The target was a bacterial DUF1428 domain-containing protein.

Target sequence: MAYYDFAVIPVRTSNLAAYRKMVKQGAAAWKRCGALEYVEAIGDGLTPGKRTSFPRSVKAKPDETVGVALLKFKNKAARNKAWKLIMKDPFMNQFDGKTMPFDGKRMFFGGFKPIGGF

Starting minibinder sequence: SKMSLKEEFEAMYKKAVKMEKKAEKALDNGNDEALAEDSDDDDDDLLAGLNESGLRKLINRARFQIFFLDYQYPYLADDQ

The predicted pose of the binder on its target:
């Protein structure tokens, strides 16, 4: 059964160029690590809503947008292996972790089992 | 095989924090002083003979590993 990780990420709008560059290099890395799909998308006119919303979920600031990420794996074992492999991938040498273009403390993610779709 | 995924990431996180400190010290003071601090550690062998470029690559790798592993809560990060 396929396995997914989904993430919600606050991204400062001024950092979008740097974020896109990191996503490009990350896509190559996740493919090397056995991911079947890797998709990043940026919000398009997201509203805060009155109760809950994508911006509220990550406490997005006025100068931030929201990114969403999807990783697909063959199964949970492949996902666990991929996370171990990514830590050793050359991708780790390419970026300074202290100058990341997004806030890792406010982002969240988790693993999901598919229940339907095409 | 012997360790849970959480235990493996915790070990990787601790190693990354230690490597960042050792490599930064070596970069600042030359390799000799960094080796003296943890002489029985396999990391001292990894640092041996690296020039400034090699030390900076180790620092970048360690920092990126710390970044990823911090947001792998609840596995690894000391989340306050």
């Amino acid at each position: 059964m396929a396995y997914y990780d989904f993430a919600v990420i606050p991204v400062r709008t001024s950092n979008l160029a740097a974020y896109r560059k990191m996503v490009k290099q990350g896509a190559a890395a996740w493919k090397r690590c056995g991911a079947l799909e890797y998709v990043e998308a940026i919000g398009d006119g997201l509203t805060p809503g009155k109760r809950t919303s994508f911006p509220r979920s990550v406490k997005a600031k006025p100068d931030e947008t929201v990114g969403v990420a999807l990783l697909k794996f063959k199964n949970k074992a492949a996902r666990n292996k991929a996370w171990k492999l990514i830590m050793k991938d050359p991708f780790m040498n390419q970026f300074d972790g202290k100058t990341m273009p997004f806030d890792g403390k406010r982002m969240f993610f988790g693993g999901f089992k598919p229940i339907g779709g095409f | 095989s012997k360790m849970s995924l959480k235990e493996e990431f915790e070990a990787m996180y601790k190693k990354a924090v230690k490597m960042e400190k050792k490599a930064e010290k070596a970069l600042d003071n030359g390799n000799d002083e960094a080796l003296a601090e943890d002489s029985d550690d396999d990391d001292d062998d990894l640092l041996a003979g690296l020039n400034e470029s090699g030390l900076r690559k180790l620092i970048n790798r360690a920092r990126f590993q710390i970044f990823f592993l911090d947001y792998q809560y609840p596995y690894l990060a000391d989340d306050q």

Every structure and binding outcome described here came from computational prediction rather than measurement.

The first candidate, F64V/F67M/F68Y, was predicted to impair binding. The three phenylalanines, on binder helix 4, had covered a hydrophobic target patch that included M87, F91, M92, F95, M100 and F102. Without them the binder could not be placed reliably, perhaps because the edits removed nonpolar bulk and brought a hydroxyl to an oily surface.

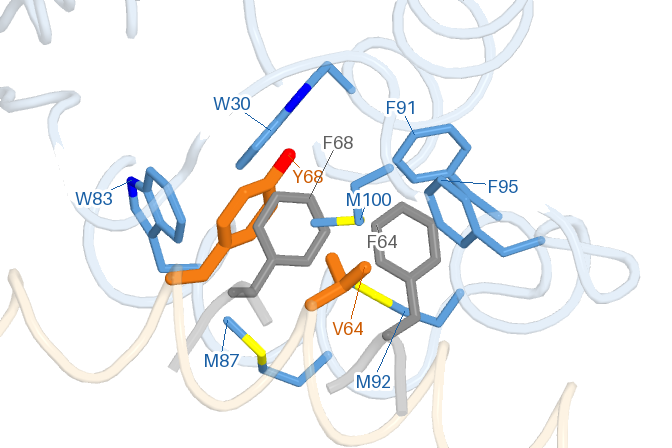
F64V and F68Y near target M87, F91, M92 and F95, with old side chains in gray, new ones in orange and target residues in blue. Dashes in these pictures mark polar contacts in a single prediction; the text counts only contacts that most of the models share.

With L5G/R63Q/F64Y, the modelled interaction got weaker, and no dependable complex emerged. The edits removed the leucine lying against target N80 and K84, neutralized the arginine paired with target D96, and added a hydroxyl at the hydrophobic patch. Any of these could have contributed.

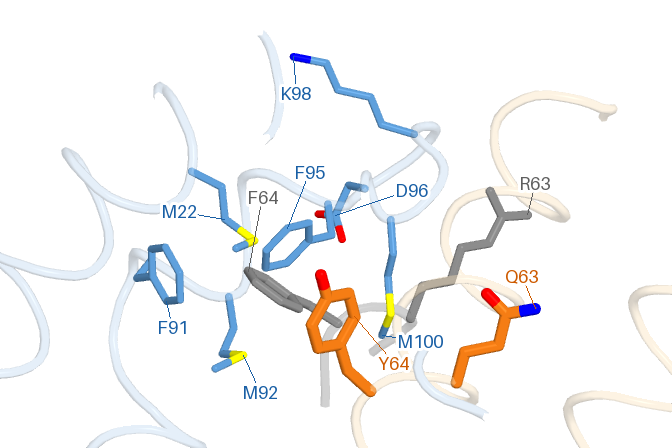
F64Y and R63Q beside target F91, M92, F95, D96 and K98.

Y75H was predicted to be harmful. Binder Y75, at the end of helix 4, had only grazed target R79, yet with histidine the binder's placement became uncertain. So faint a contact did not explain the result.

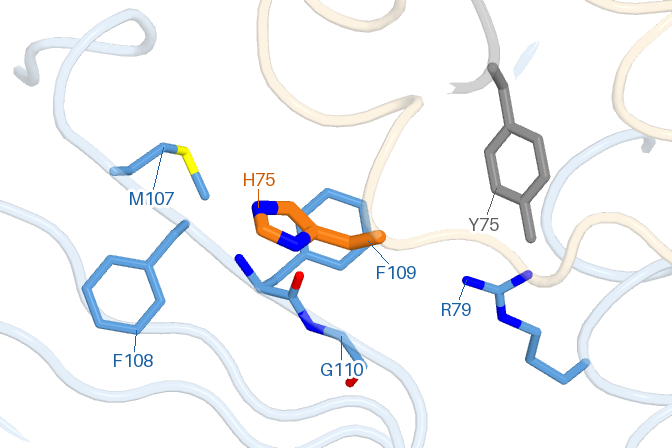
Y75H laid onto the earlier design's pose, near target R79, M107, F108 and F109.

F64M was predicted to improve binding, and this candidate became the working design. Methionine kept the ring's contacts with target F91, M92, F95 and M100 and also reached G97. A flexible side chain that was still hydrophobic may have followed the contours of this patch more closely.

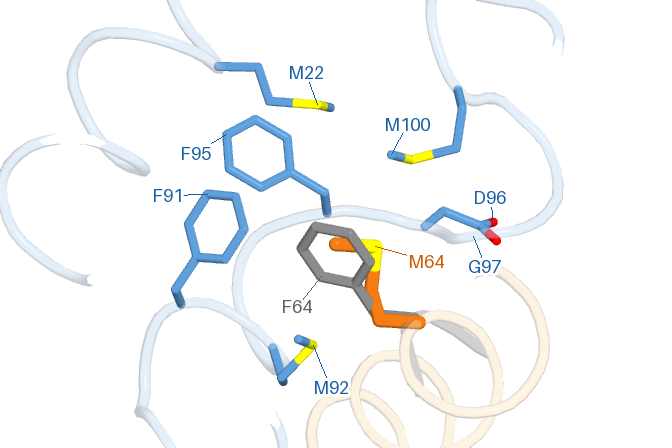
F64M among target F91, M92, F95, G97 and M100.

By the model, R61I/F67L/D79V was far less likely to bind. On helix 4, R61 had rested against target K88 and M92, and F67 against target M100, F102 and G104; binder D79, in the tail, had no lasting partner. The candidate had no reliable placement, with the two shortened interface side chains the likelier causes.

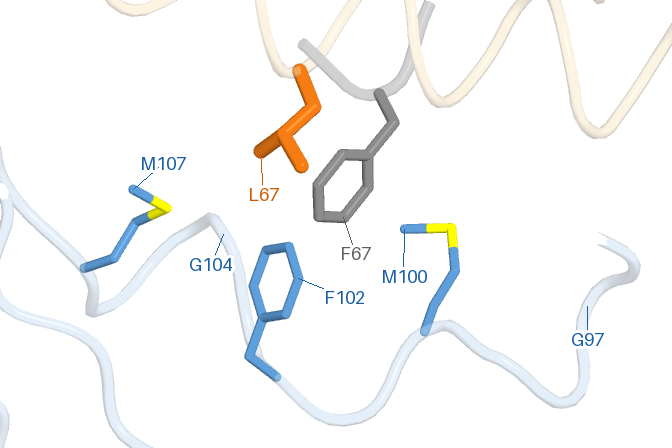
F67L next to target M100, F102 and G104.

D38P/D44A/N60K was predicted to be tolerated, but brought no gain and was not kept. Binder positions 38 and 44 made no stable target contact before or after. On helix 4, K60 still touched target F95 but lacked the asparagine's hydrogen bond to the target N93 backbone. The salt bridge from binder E20 to target K98 also disappeared, while binder R61 gained a possibly compensating bond to the target D89 backbone.

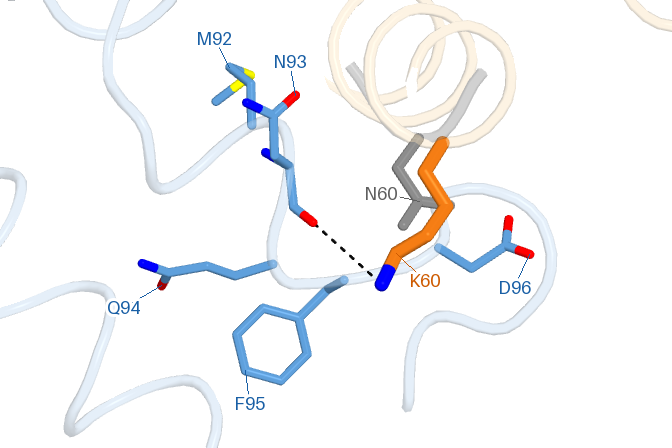
N60K alongside target N93, Q94 and F95.

F9L weakened the modelled interaction. On helix 1, F9 had leaned on target W83 and K84, whereas leucine held no consistent contact, presumably for lack of reach. Binder M12 and Q65 picked up contacts, but N60 lost its hold on target N93 and F95, and binder E20 its salt bridge.

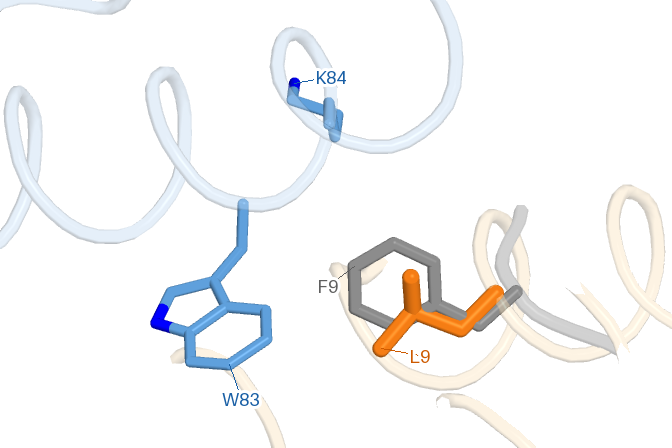
F9L facing target W83 and K84.

The candidate L5A/M64I/L76Y was predicted to be very damaging, and its binding position was unresolved. Alanine shortened a side chain that had met target N80 and K84, while isoleucine put a stiffer, β-branched residue at the hydrophobic patch. Tyrosine enlarged a loop residue that had nestled against target W83 and F109. These effects could not be separated.

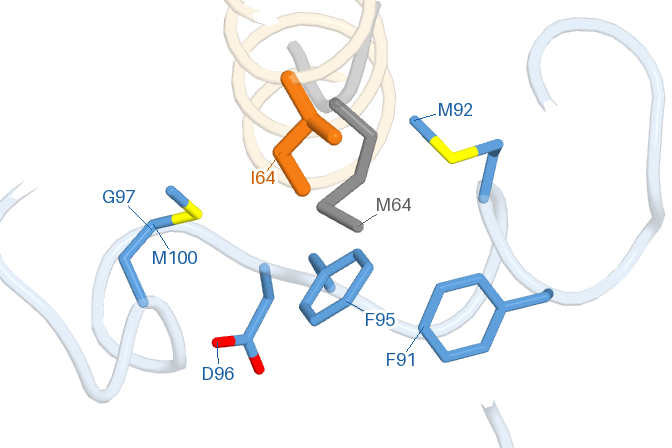
M64I surrounded by target F91, M92, F95 and M100.

Y71A/Q72V/Y75H was predicted to be advantageous, and all three helix 4 edits entered the working design. A71 met target G104 and M107, where tyrosine had met G104 and K105. V72 kept the contact with target F109 and added W83. H75 lay against target F108 as well as F109 and hydrogen-bonded to the target M107 backbone. Since Y75H alone had been unfavorable in the starting design, context seemed to matter: smaller neighbors may have let histidine approach the target's strand.

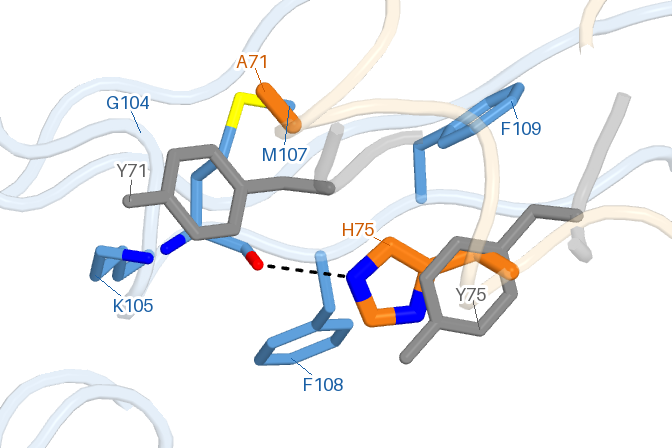
Y75H and Y71A by target G104, K105, M107, F108 and F109.

With L5S/R61Q/Q65R, the modelled interaction became much weaker. Binder L5 had touched target N80, W83 and K84, but serine only brushed N80. Binder R61 had hydrogen-bonded to target N93 and the backbones of K88 and D89; glutamine merely rested against N93. Binder R65 preserved the bond to the target M87 backbone. Lost packing at position 5 and lost hydrogen bonds at 61 offered the most direct explanation.

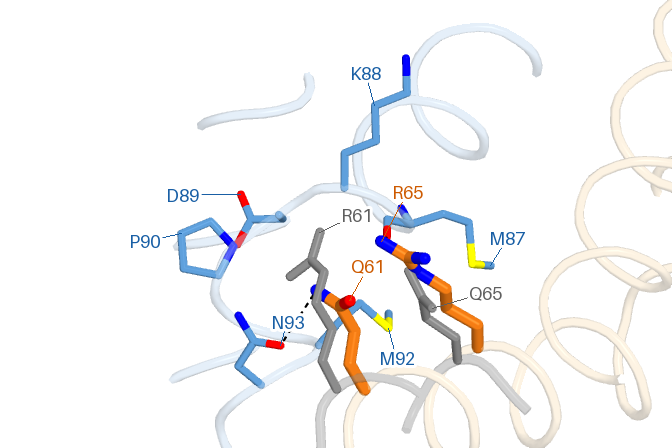
R61Q and Q65R near target M87, K88, D89, M92 and N93.

E8K/N60Q/A71L was predicted to impair binding. On helix 1, the salt bridge from E8 to target K84 gave way to two positive charges close together. Binder Q60 kept its bonds to the target N93 and F95 backbones and added packing, while L71 touched the same target residues as alanine. Repulsion plausibly outweighed the gains, which included a salt bridge from binder R63 to target D96, although E8K was not tested alone.

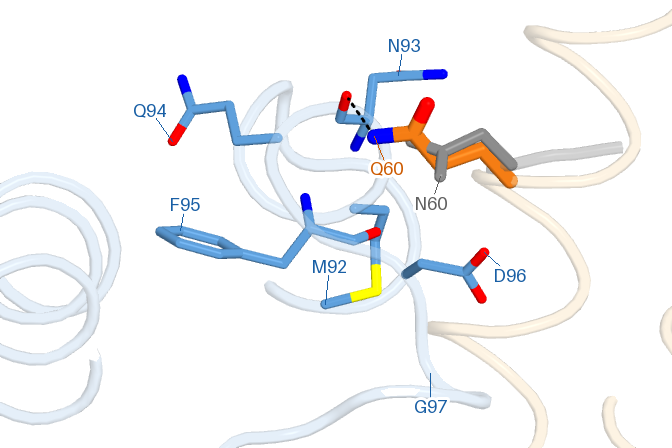
N60Q beside target N93, F95 and D96.

M12L/M64F/F68L was predicted to be harmless, and the working design stayed as it was. On helix 1, L12 kept target M87 but lost K84, and on helix 4, F64 gave up target G97. Binder L68 met target W83 and M87, leaving F91, M92, M100 and F102. The contacts did not explain why these losses cost so little, though a ring at 64 may have offset the smaller residue at 68.

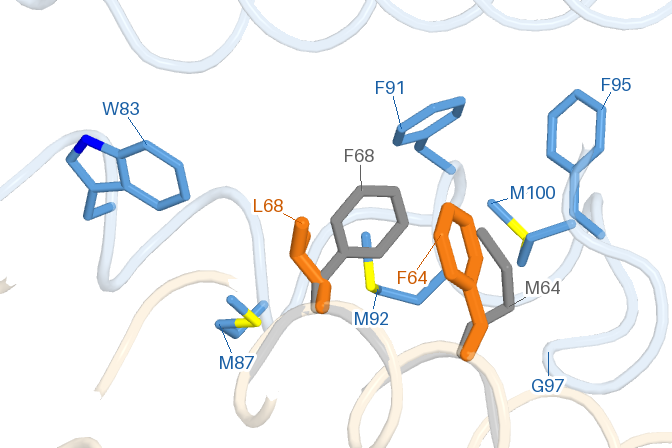
M64F and F68L with target W83, M87, F91, M92, F95 and M100.

L69P made the binder far less likely to bind, by the model. The leucine had sat against target M87, and no trustworthy arrangement was found after the edit. Proline lacks the backbone NH needed for helical hydrogen bonding, so it probably distorted helix 4, which carried most of the interface.

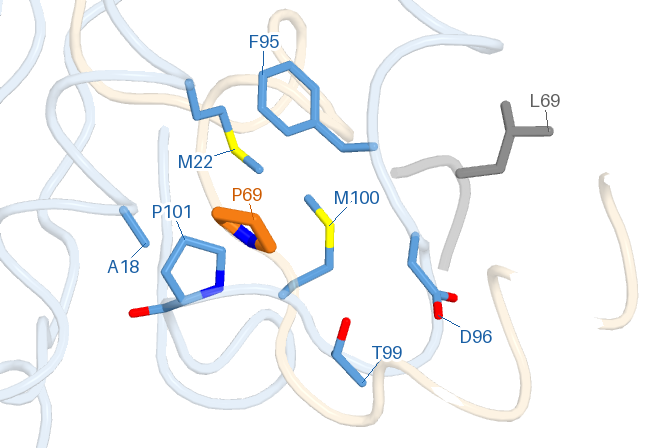
L69P laid onto the earlier design's pose, with target M22, F95, D96 and M100.

R61E/A71L/H75M was predicted to be very harmful, leaving the complex poorly defined. Glutamate could not donate the hydrogen bonds that binder R61 had offered the target backbone at K88 and D89. Nor could methionine reproduce the bond from binder H75 to target M107. Both losses may have mattered, as may the added bulk at position 71, facing target G104.

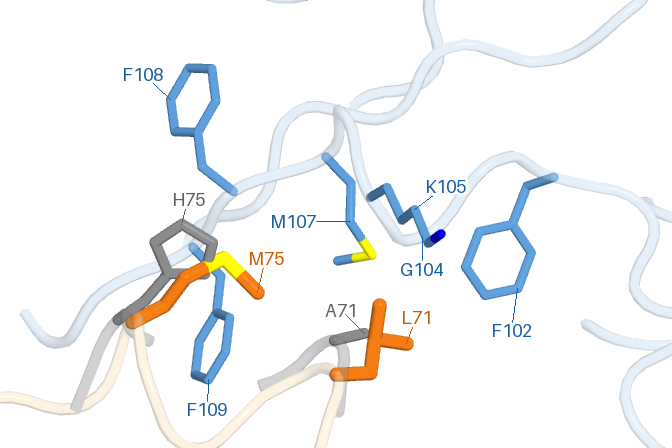
H75M and A71L near target G104, M107, F108 and F109.

The modelled interaction got weaker with L5Q/M12L/N60H. Binder Q5 gained a hydrogen bond to the target N80 backbone but left W83 and K84, and binder L12 also lost target K84. H60 touched target D96 instead of bonding to the N93 and F95 backbones. The new polar contacts, including a salt bridge from binder R63 to target D96, apparently did not repay these losses.

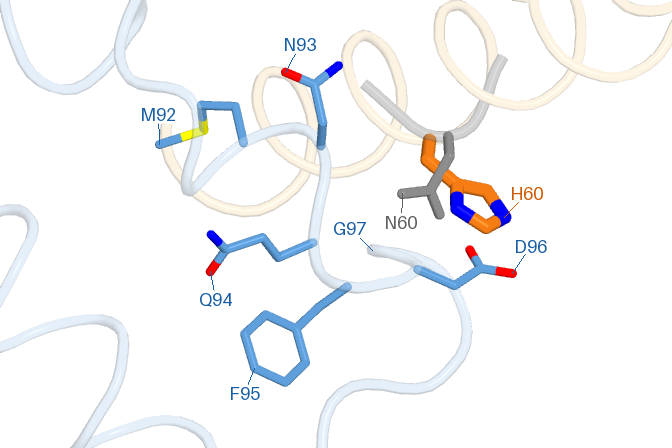
N60H next to target N93, F95 and D96.

F67Y was predicted to be damaging. Tyrosine kept the contacts with target M100, F102 and G104 and even added hydrogen bonds to the backbones of the latter two, while binder D70 lost its salt bridge to target K105. That loss, or the cost of stripping water from the hydroxyl, may have exceeded the value of the new bonds.

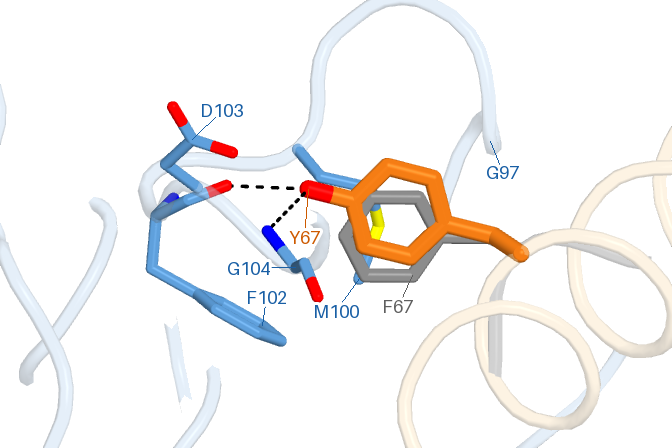
F67Y against target M100, F102, D103 and G104.

The modelled interaction got stronger with L5F/F9L/Y73I, which was carried into the working design. On helix 1, F5 spread across target R79, N80 and W83, trading K84 for R79. Binder L9 only skimmed target W83, and position 73 had no persistent contact either way. Binder R61 also gained a bond to the target M87 backbone, although binder F68 lost target M87 and F102. Because F9L alone had been unfavorable earlier, the new ring at 5 may have replaced the one at 9, but no candidate isolated it.

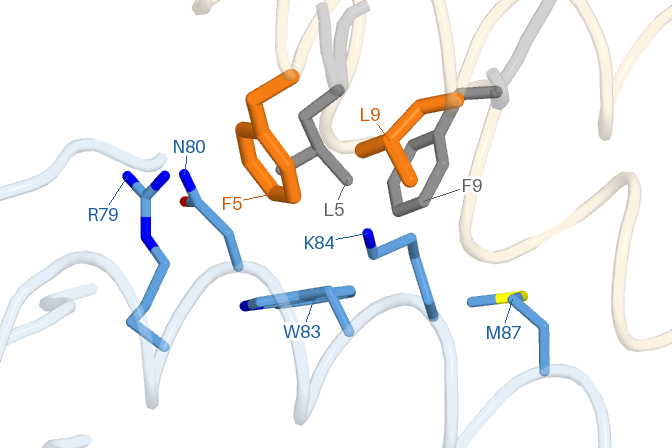
L5F and F9L beside target R79, N80, W83, K84 and M87.

D32E/D41A/D43I was predicted to be tolerated, without a benefit, and was not adopted. These binder positions, in helix 2, a loop and helix 3, did not engage the target with either set of residues. That was probably why removing two negative charges mattered little.

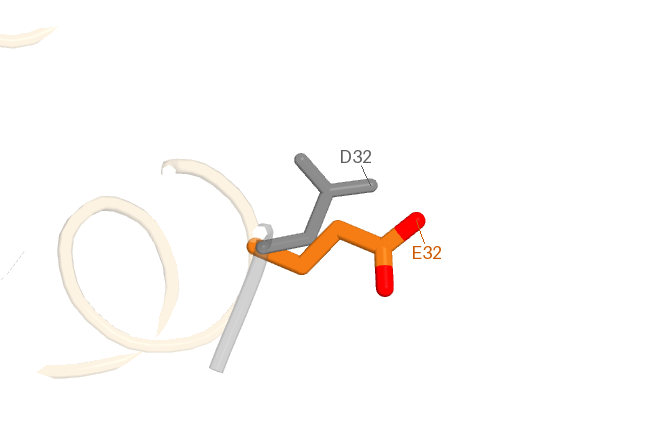
D32E, with no target residue close enough to be drawn.

M19K/E33S/N60K left predicted binding about the same and was set aside. Binder positions 19 and 33, on helices 1 and 2, had no regular target partners. K60 kept the hydrogen bond to the target N93 backbone and lay along N93 and F95, which perhaps made up for losing the bond to F95.

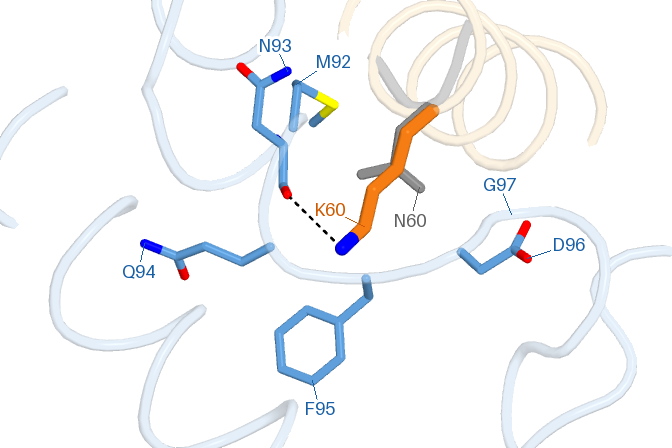
N60K near target N93, F95, D96 and G97.

The best design overall carried L5F/F9L/F64M/Y71A/Q72V/Y73I/Y75H. By the model, it was far more likely to bind than the starting design, and its interface was predicted with confidence.

Final minibinder sequence: SKMSFKEELEAMYKKAVKMEKKAEKALDNGNDEALAEDSDDDDDDLLAGLNESGLRKLINRARMQIFFLDAVIPHLADDQ

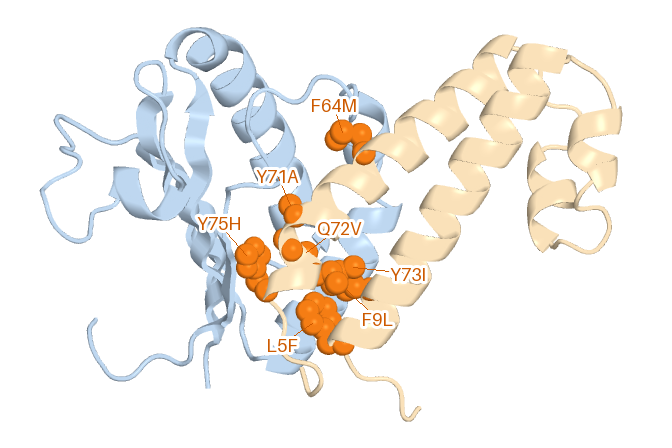
The whole final complex, with the target in pale blue, the binder in pale orange and side chains that differ from the start as orange spheres.

Taken together, the predictions favored an unbroken helix 4 presenting nonpolar side chains to the target's methionines and phenylalanines. Binder M64, F67 and F68 covered target F91, M92, F95, M100 and F102, with binder M12 and L69 on target M87. Methionine beat phenylalanine at 64 in a direct comparison, although phenylalanine was tolerated alongside leucines at 12 and 68. Farther along, the small binder residues A71 and V72 were favored in combination with H75, against target W83, M107, F108 and F109. On helix 1, the favored designs kept an aromatic ring at position 5 or 9 against target W83.

Around this core, the predictions favored an acidic binder E8 opposite target K84 and hydrogen-bond donors facing exposed target backbone: binder R61, Q65, H75 and N60, with lysine tolerated at 60. They argued directly against proline at 69, tyrosine at 67, and making F9L or Y75H alone. On the less certain evidence of combined edits, they also disfavored small or polar residues at 5, a positive charge at 8, replacing the arginine at 61, and β-branched residues or tyrosine at 64.